Substitutions in an antibody Fv against a metal-sulfur cluster biosynthetic enzyme

The binder covers a helix near the C-terminus of its target, a metal-sulfur cluster biosynthetic enzyme, along with the tail that follows and neighbouring loops. This surface mixes polar glutamines with aromatic and other nonpolar side chains.

Target sequence: MITKEDVLKAIEDVKHPAIDLSLVELGIVKTVEVENNKVKIIFAFPFPNIPIADMLINSIKQPIIGLGAEYEDSIVMMTEEEKQRFLMLEQSAWKGM

Starting Fv: VH: EVKLVESEGGLVQPGSSMKFSCTASGFTFSVYAMAWVRQVPGKGLEWVANILNNDSKKDYLDSLKSRFIISRDNAKNILYLQMSSLKSEDTATYYCARFIFPIGLDYWGQGTTLTVSS VL: DIVMTQSQKFMSTSVGDRVSVTCKASQNIKFLLAWYQQKPGQSPKALIYSASARYSGVPDRFTGSGSGTDFTLTINNVQSEDLAYFCQQNSGYRLTFGGGTKLEIK

Predicted starting complex, target first:
């Protein structure tokens, strides 16, 4: 039986390609829900129409599928508070692509 | 509504100093990086400097680094550009702009004109 | 610093035309490229971010494309107020602009 801890361990080190922080630390991975062998990820993005959104999502999805999990996700926009935290984090760790 | 308003420009003589301010409203100024960009009449855009959400990291066009200082007052929502040892080639319209790394300069002020002439 | 080149300084066109404005980076900047529009007597306005994403309120007649080093802004249905376009890289802390492309409307 796959646990939330198993999922978090699989994805906690997945980094943003342009920011030297993980997608979990940035809040791009907003929630992780695990029920039986089904994993649901809610992604939150700071801006609309991010060209690399699919690449970011797949970087989280693939490790989870590798655990043998049934996978589901959805996308929301960051709240203003989440966006402000994201902006401060990206400025501290910006490396470019 | 995001709004950036530069202070009044001026005509100064070579060797003078001048300080521009940019007053920000309609957003949480203290969490955004900011930039100054200038434009010589009839020419393209030239990045002058940027500053992160605090004074911890600043960057400058290399040719201006010894004469220009970018700073900010997050309590007053003001961005500054201190310019010293001004030269005729510093004659330009100076724009204040909000900077977001993956996006660029999403909001610009109306611009303020500096003329350096004897 | 990353040099941004817009090889066409001026382009003659007519209202209703389709034009392509090109921009080349001196090194790979992935998708970290913005486009700005500047009308006479006005400050620049943000048009495209991340190579292809339109800002809110930007008409779909403006299309950004490309990645890596070669980028294009395609303008369909050119209008009389369309004037100057600048590209800009933001892959690091230091920003650089292309020299700009001015449309000369016949």
């Amino acid at each position: 039986m796959i646990t939330k801890e198993d999922v978090l361990k699989a994805i906690e080190d997945v980094k943003h390609p342009a920011i030297d922080l993980s997608l979990v630390e940035l809040g791009i991975v907003k929630t992780v829900e695990v029920e039986n062998n089904k994993v649901k990820i809610i992604f939150a993005f700071p801006f609309p129409n991010i060209p690399i959104a699919d690449m970011l999502i797949n970087s989280i999805k693939q490790p989870i599928i590798g655990l043998g999990a049934e996978y589901e996700d959805s996308i929301v926009m960051m709240t203003e508070e989440e966006k402000q935290r994201f902006l401060m984090l990206e400025q501290s760790a910006w490396k470019g692509m | 509504e995001v709004k950036l308003v530069e202070s009044e420009g001026g005509l100064v003589q070579p060797g003078s100093s001048m300080k521009f301010s940019c007053t920000a409203s309609g957003f949480t100024f203290s969490v955004y990086a900011m930039a100054w960009v200038r434009q010589v009449p009839g020419k393209g855009l030239e990045w002058v400097a940027n500053i992160l959400n605090n004074d911890s990291k600043k960057d400058y066009l290399d040719s201006l680094k010894s004469r220009f200082i970018i700073s900010r007052d997050n309590a007053k929502n003001i961005l500054y550009l201190q310019m010293s040892s001004l030269k005729s080639e510093d004659t330009a319209t100076y724009y204040c702009a909000r900077f977001i790394f993956p996006i660029g300069l999403d909001y610009w002020g109306q611009g303020t004109t500096l003329t350096v002439s004897s | 610093d990353i040099v941004m080149t817009q090889s066409q300084k001026f382009m003659s066109t007519s209202v209703g035309d389709r034009v392509s404005v090109t921009c080349k980076a001196s090194q790979n900047i992935k998708f970290l490229l913005a486009w700005y529009q500047q009308k006479p007597g006005q400050s620049p306005k943000a048009l495209i971010y991340s190579a292809s994403a339109r800002y809110s309120g930007v008409p779909d007649r403006f299309t950004g494309s490309g990645s890596g080093t070669d980028f294009t802004l395609t303008i369909n249905n050119v209008q009389s107020e369309d004037l100057a376009y600048f590209c800009q890289q933001n892959s690091g802390y230091r920003l650089t602009f292309g020299g700009g492309t001015k449309l000369e409307i016949k």

Binder residues are marked HC (heavy chain) or LC (light chain) and numbered sequentially along each chain; unmarked residues belong to the target. All complexes are modelled, and every outcome is a prediction rather than a measurement. Each step is compared with the parent, the best design so far.

Step 1. HC Y32, in CDR-H1, rests against target L87. What does HC Y32F do?

Result: It is predicted to impair binding and is dropped. Phenylalanine still meets L87, so the tyrosine hydroxyl seems useful, although the contacts do not show why.

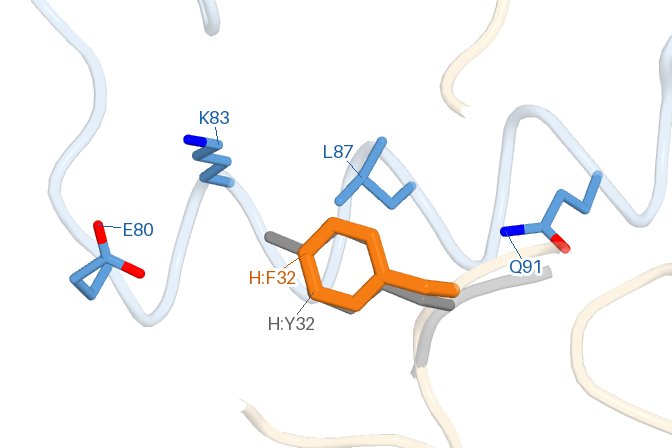
HC Y32F near target K83, L87 and Q91, with the old side chain gray, the new one orange and target residues blue. These views use one predicted model apiece and draw its polar contacts as dashes; the text counts only contacts that most of the models share.

Step 2. In CDR-H3, HC F101 lies against target W94, and HC I103 against F47. How does HC F101Y + HC I103K fare?

Result: It scores far below the parent, which stays. No reliable complex emerges. Burying a charge against F47 is a plausible cause, but the added hydroxyl may also contribute.

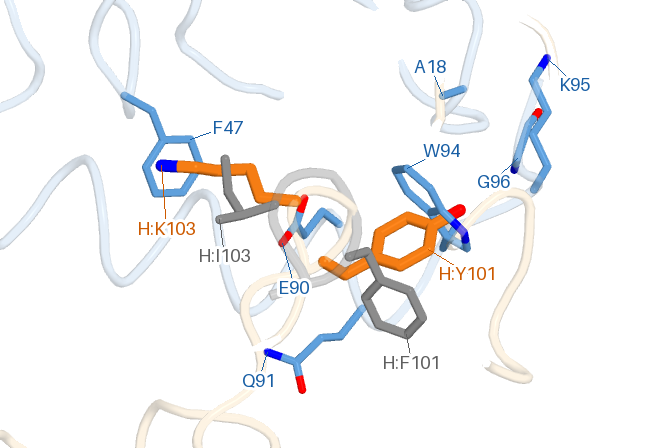
HC F101Y + HC I103K, overlaid on the parent's pose, near target F47 and W94.

Step 3. LC A53 grazes target N49, while LC Y93 grazes Q91 and W94. What follows from LC A53S + LC Y93W?

Result: The modelled interaction gets weaker, and neither is kept. Serine hydrogen-bonds to the N49 backbone, but tryptophan finds no stable partner and LC L32 loses M97. The new bond apparently cannot offset the costs.

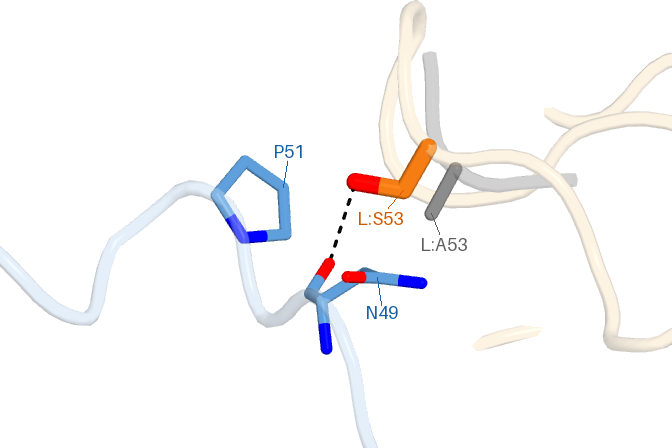
LC A53S beside target N49 and P51.

Step 4. HC F101 contacts target W94, and LC F31, in CDR-L1, contacts I52 and M97. What is the effect of HC F101L + LC F31W?

Result: The pair is predicted to improve binding and enters the parent. Leucine keeps W94 and adds Q91, while tryptophan keeps I52 and trades M97 for P51. Either the branched leucine or the broader ring may fit better.

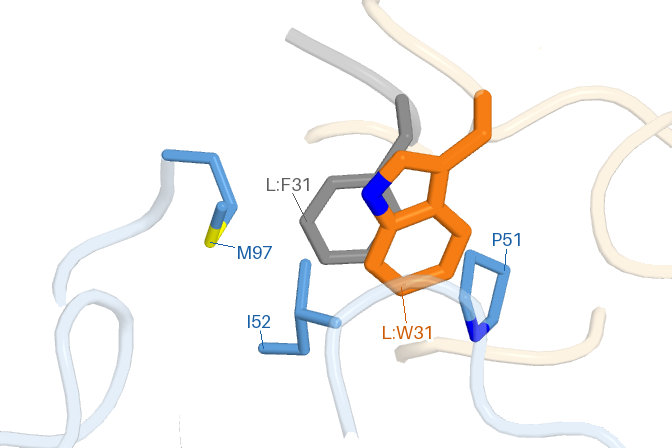
LC F31W with target P51, I52 and M97.

Step 5. HC L101 now touches target Q91 and W94, and HC I103 touches F47. How does HC L101K + HC I103V compare?

Result: It scores below the parent and is set aside. Lysine retains only W94, valine still reaches F47, and nearby contacts shift. The shorter valine may cover F47 less fully, though its effect is not isolated.

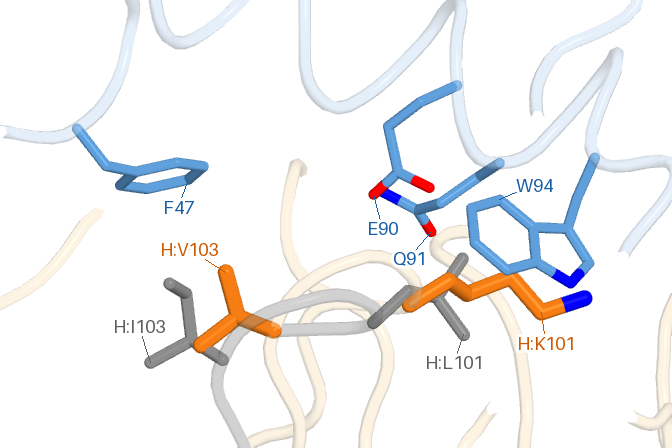
HC L101K + HC I103V with target F47, Q91 and W94.

Step 6. HC Y32 sits on target L87, and LC W31 on P51 and I52. What happens with HC Y32F + LC W31E?

Result: The modelled interaction gets much weaker, so the parent stands. The L87 contact survives, but glutamate hardly reaches P51 and I52. HC Y32F was unfavourable alone, and replacing a large ring with a charge at this nonpolar patch probably adds to the loss.

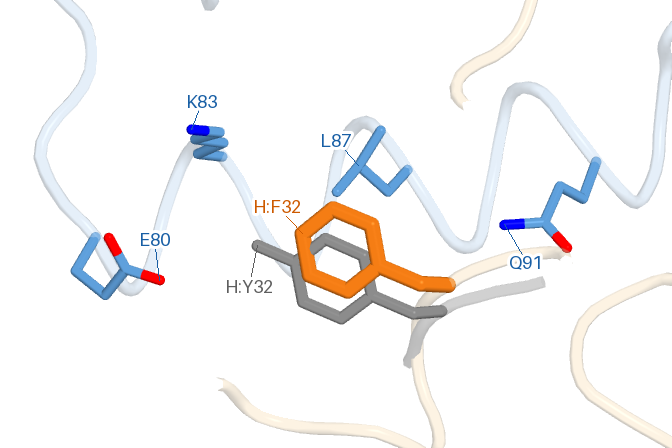
HC Y32F with target E80, K83, L87 and Q91.

Step 7. HC N53, in CDR-H2, touches target Q91 and hydrogen-bonds to it through its own backbone. LC S91, in CDR-L3, skims W94 and G96. What does HC N53D + LC S91G do?

Result: It is predicted to impair binding severely and is discarded. The binder cannot be placed with confidence, so contacts offer no explanation. A charge beside the helix or a loop loosened by glycine could be responsible.

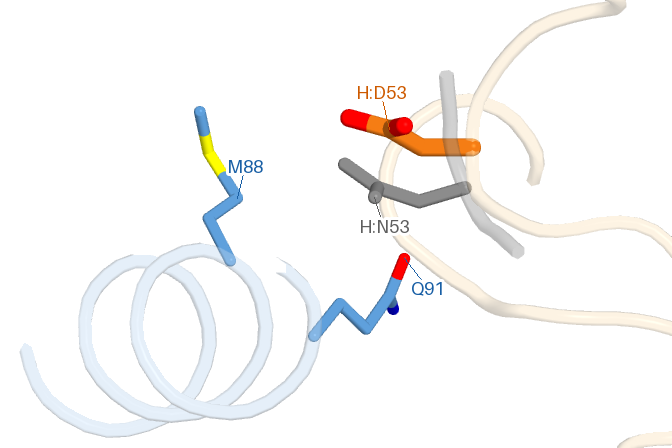
HC N53D near target M88 and Q91.

Step 8. HC L52 leans on target Q91, and framework residue LC Y49 hydrogen-bonds to the P48 backbone. Where does HC L52F + LC Y49R land?

Result: It scores about level with the parent, which is retained. Phenylalanine still meets Q91 and arginine supplies the bond to P48, suggesting that each can do its predecessor's job.

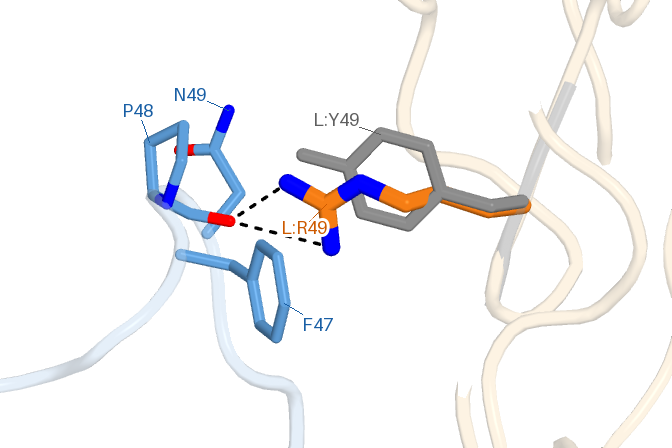
LC Y49R beside target F47, P48 and N49.

Step 9. LC Y49 bonds to the target P48 backbone, and LC S91 brushes W94 and G96. What comes of LC Y49T + LC S91V?

Result: The modelled interaction gets weaker, and both are dropped. Threonine makes no lasting contact, and valine only skims W94, G96 and M97. Threonine is probably too short to reach the backbone that tyrosine and arginine both engage.

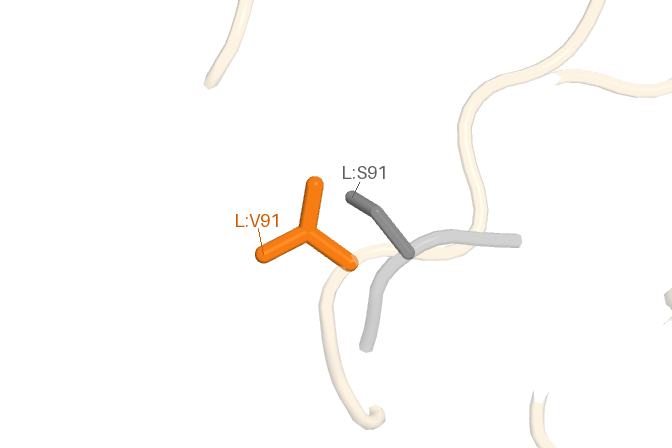
LC S91V, with no target residue near enough to show.

Step 10. HC N53 touches target Q91 and bonds to it through its backbone. How does HC N53Y fare?

Result: It scores above the parent and is carried forward. Tyrosine preserves both Q91 contacts and adds M88, where an aromatic ring against methionine likely helps. Light-chain contacts also shift, and LC S91 gains a backbone-to-backbone hydrogen bond with M97.

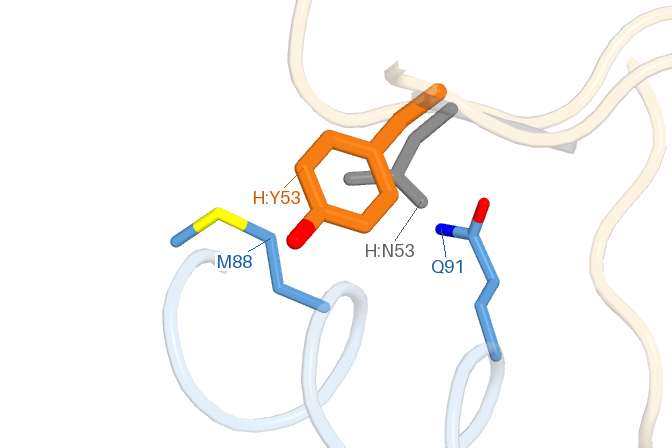
HC N53Y near target M88 and Q91.

Step 11. HC V31 contacts target Q84 and M88, and its backbone bonds to Q91. LC N90 grazes W94. What is the effect of HC V31P + LC N90Q?

Result: Predicted binding is essentially unchanged, and the parent stays. Proline keeps Q84 and Q91 but loses M88, glutamine still grazes W94, and HC T28 loses its hydrogen bond to Q84. Those losses seem minor or compensated.

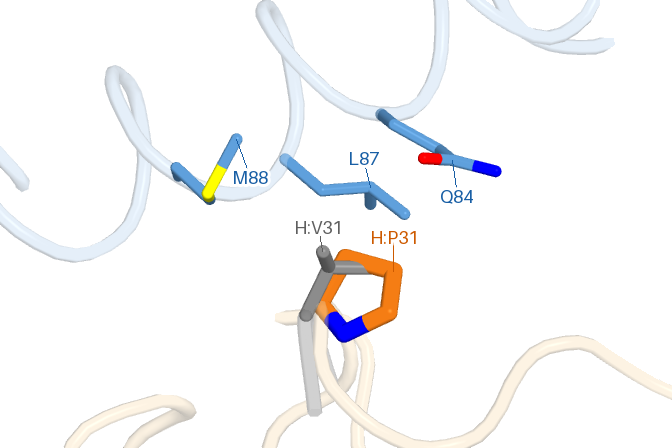
HC V31P with target Q84, L87 and M88.

Step 12. HC A33 just reaches target Q91, and LC S91 pairs backbones with M97. What follows from HC A33L + LC S91N?

Result: The modelled interaction holds about steady, and neither is adopted. Leucine settles against Q91, but HC L101 loses its packing against E90 and Q91, and asparagine has no stable contact. Gains and losses may cancel.

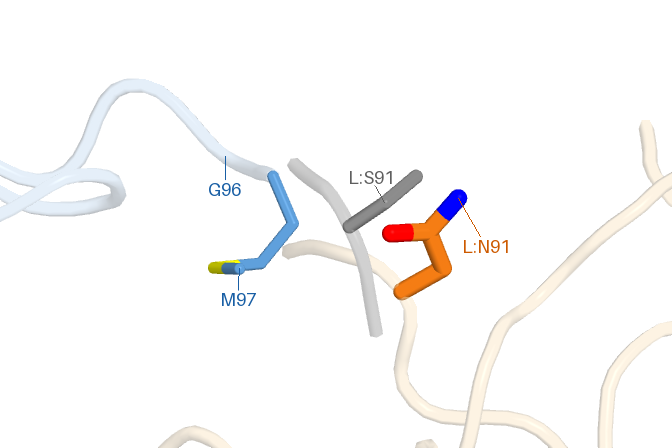
LC S91N near target G96 and M97.

Step 13. HC P102, in CDR-H3, touches target W94. In this parent, LC Y93 also lies against W94 and hydrogen-bonds to the Q91 backbone. What does HC P102L + LC Y93R do?

Result: The modelled interaction gets stronger, and both join the parent. Leucine contacts H16, I19, F86 and W94, and the backbones of HC L101 and HC L102 bond to E90. Arginine only grazes W94. Leucine is the likelier contributor, since it reaches a largely nonpolar pocket and has the backbone NH that proline lacks, but it is not tested alone.

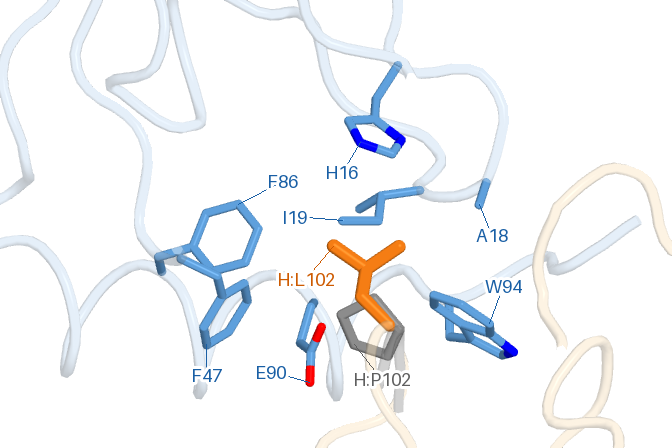
HC P102L among target H16, I19, F86, E90 and W94.

Step 14. LC S91 now hydrogen-bonds through its backbone to target W94 and M97, and through its hydroxyl to the M97 backbone. How does LC S91A compare?

Result: It scores about the same as the parent, so serine remains. Alanine rests against M97 without those bonds, which suggests that they add little or that packing replaces them.

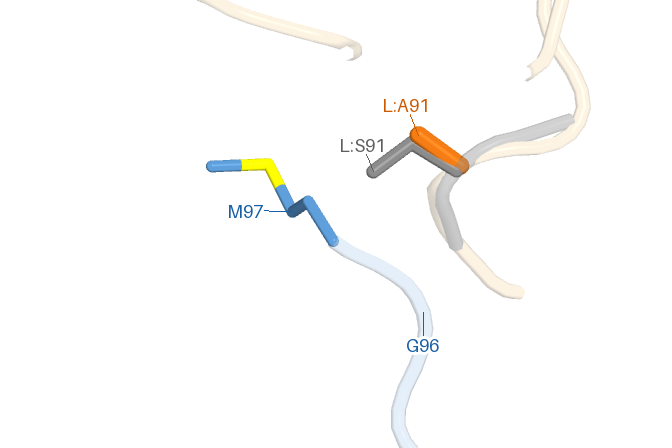
LC S91A near target G96 and M97.

Step 15. HC T28 touches and hydrogen-bonds to target Q84. HC L102 contacts H16, I19, F86 and W94 and bonds to E90. What happens with HC T28N + HC L102I?

Result: Predicted binding hardly moves, and the parent is kept. Asparagine preserves both Q84 contacts, while isoleucine retains only W94 and the backbone bond to E90. That bond may therefore matter more than filling the pocket.

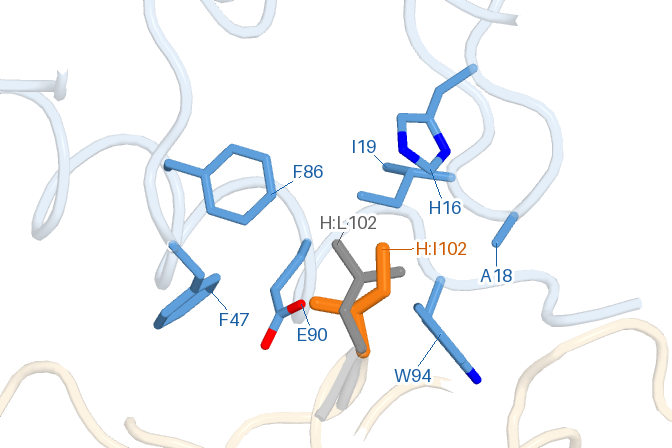
HC L102I among target H16, I19, F86, E90 and W94.

Step 16. HC D55 has no consistent target contact. HC L101 lies against E90, Q91 and W94, with a backbone bond to E90. Where does HC D55G + HC L101K land?

Result: It scores on a par with the parent, which stays. Glycine remains out of contact, and lysine reproduces leucine's contacts, probably using its hydrocarbon stem. This points toward HC I103V as the cost in step 5, although the parent has since changed.

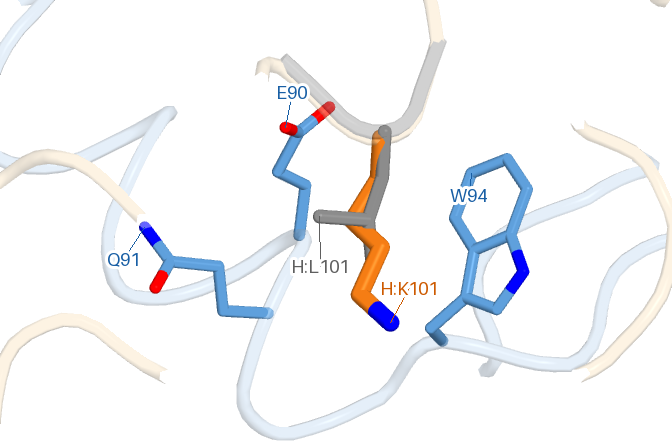
HC L101K with target E90, Q91 and W94.

The best design comes from step 13 and scores far above the start, with a confidently modelled interface. It carries HC N53Y + HC F101L + HC P102L + LC F31W + LC Y93R.

Final Fv: VH: EVKLVESEGGLVQPGSSMKFSCTASGFTFSVYAMAWVRQVPGKGLEWVANILYNDSKKDYLDSLKSRFIISRDNAKNILYLQMSSLKSEDTATYYCARFILLIGLDYWGQGTTLTVSS VL: DIVMTQSQKFMSTSVGDRVSVTCKASQNIKWLLAWYQQKPGQSPKALIYSASARYSGVPDRFTGSGSGTDFTLTINNVQSEDLAYFCQQNSGRRLTFGGGTKLEIK

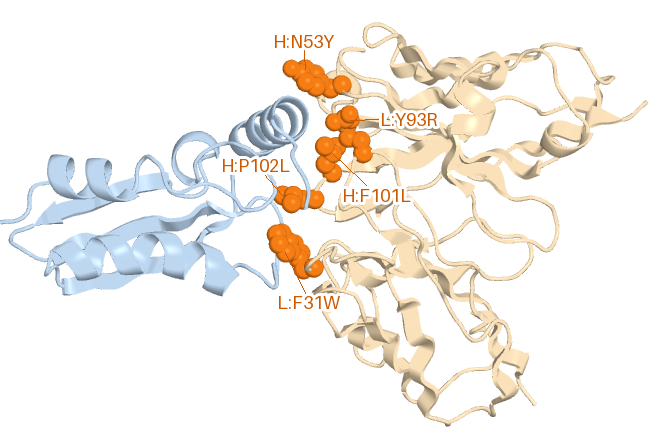
The final complex, with the target pale blue, the binder pale orange and side chains that differ from the start as orange spheres.

Against this target, the predictions favour an aliphatic CDR-H3. HC I100 and HC I103 cover F47, while the leucines at HC 101 and HC 102 meet W94 and offer backbone hydrogen bonds to E90. With those bonds present, lysine at HC 101 or isoleucine at HC 102 appears tolerated. Along the helix, tyrosine is favoured at HC 32, against L87, and at HC 53, against M88 and Q91.

On the light chain, the models favour a large aromatic at LC 31 beside I52, and a long hydrogen-bond donor at LC 49 for the P48 backbone. Serine or alanine suits LC 91.

The predictions argue against removing the HC Y32 hydroxyl. Less certainly, because these substitutions came in pairs, they also disfavour a charged or smaller residue at HC 103, an acidic residue at LC 31 or HC 53, and a short side chain at LC 49.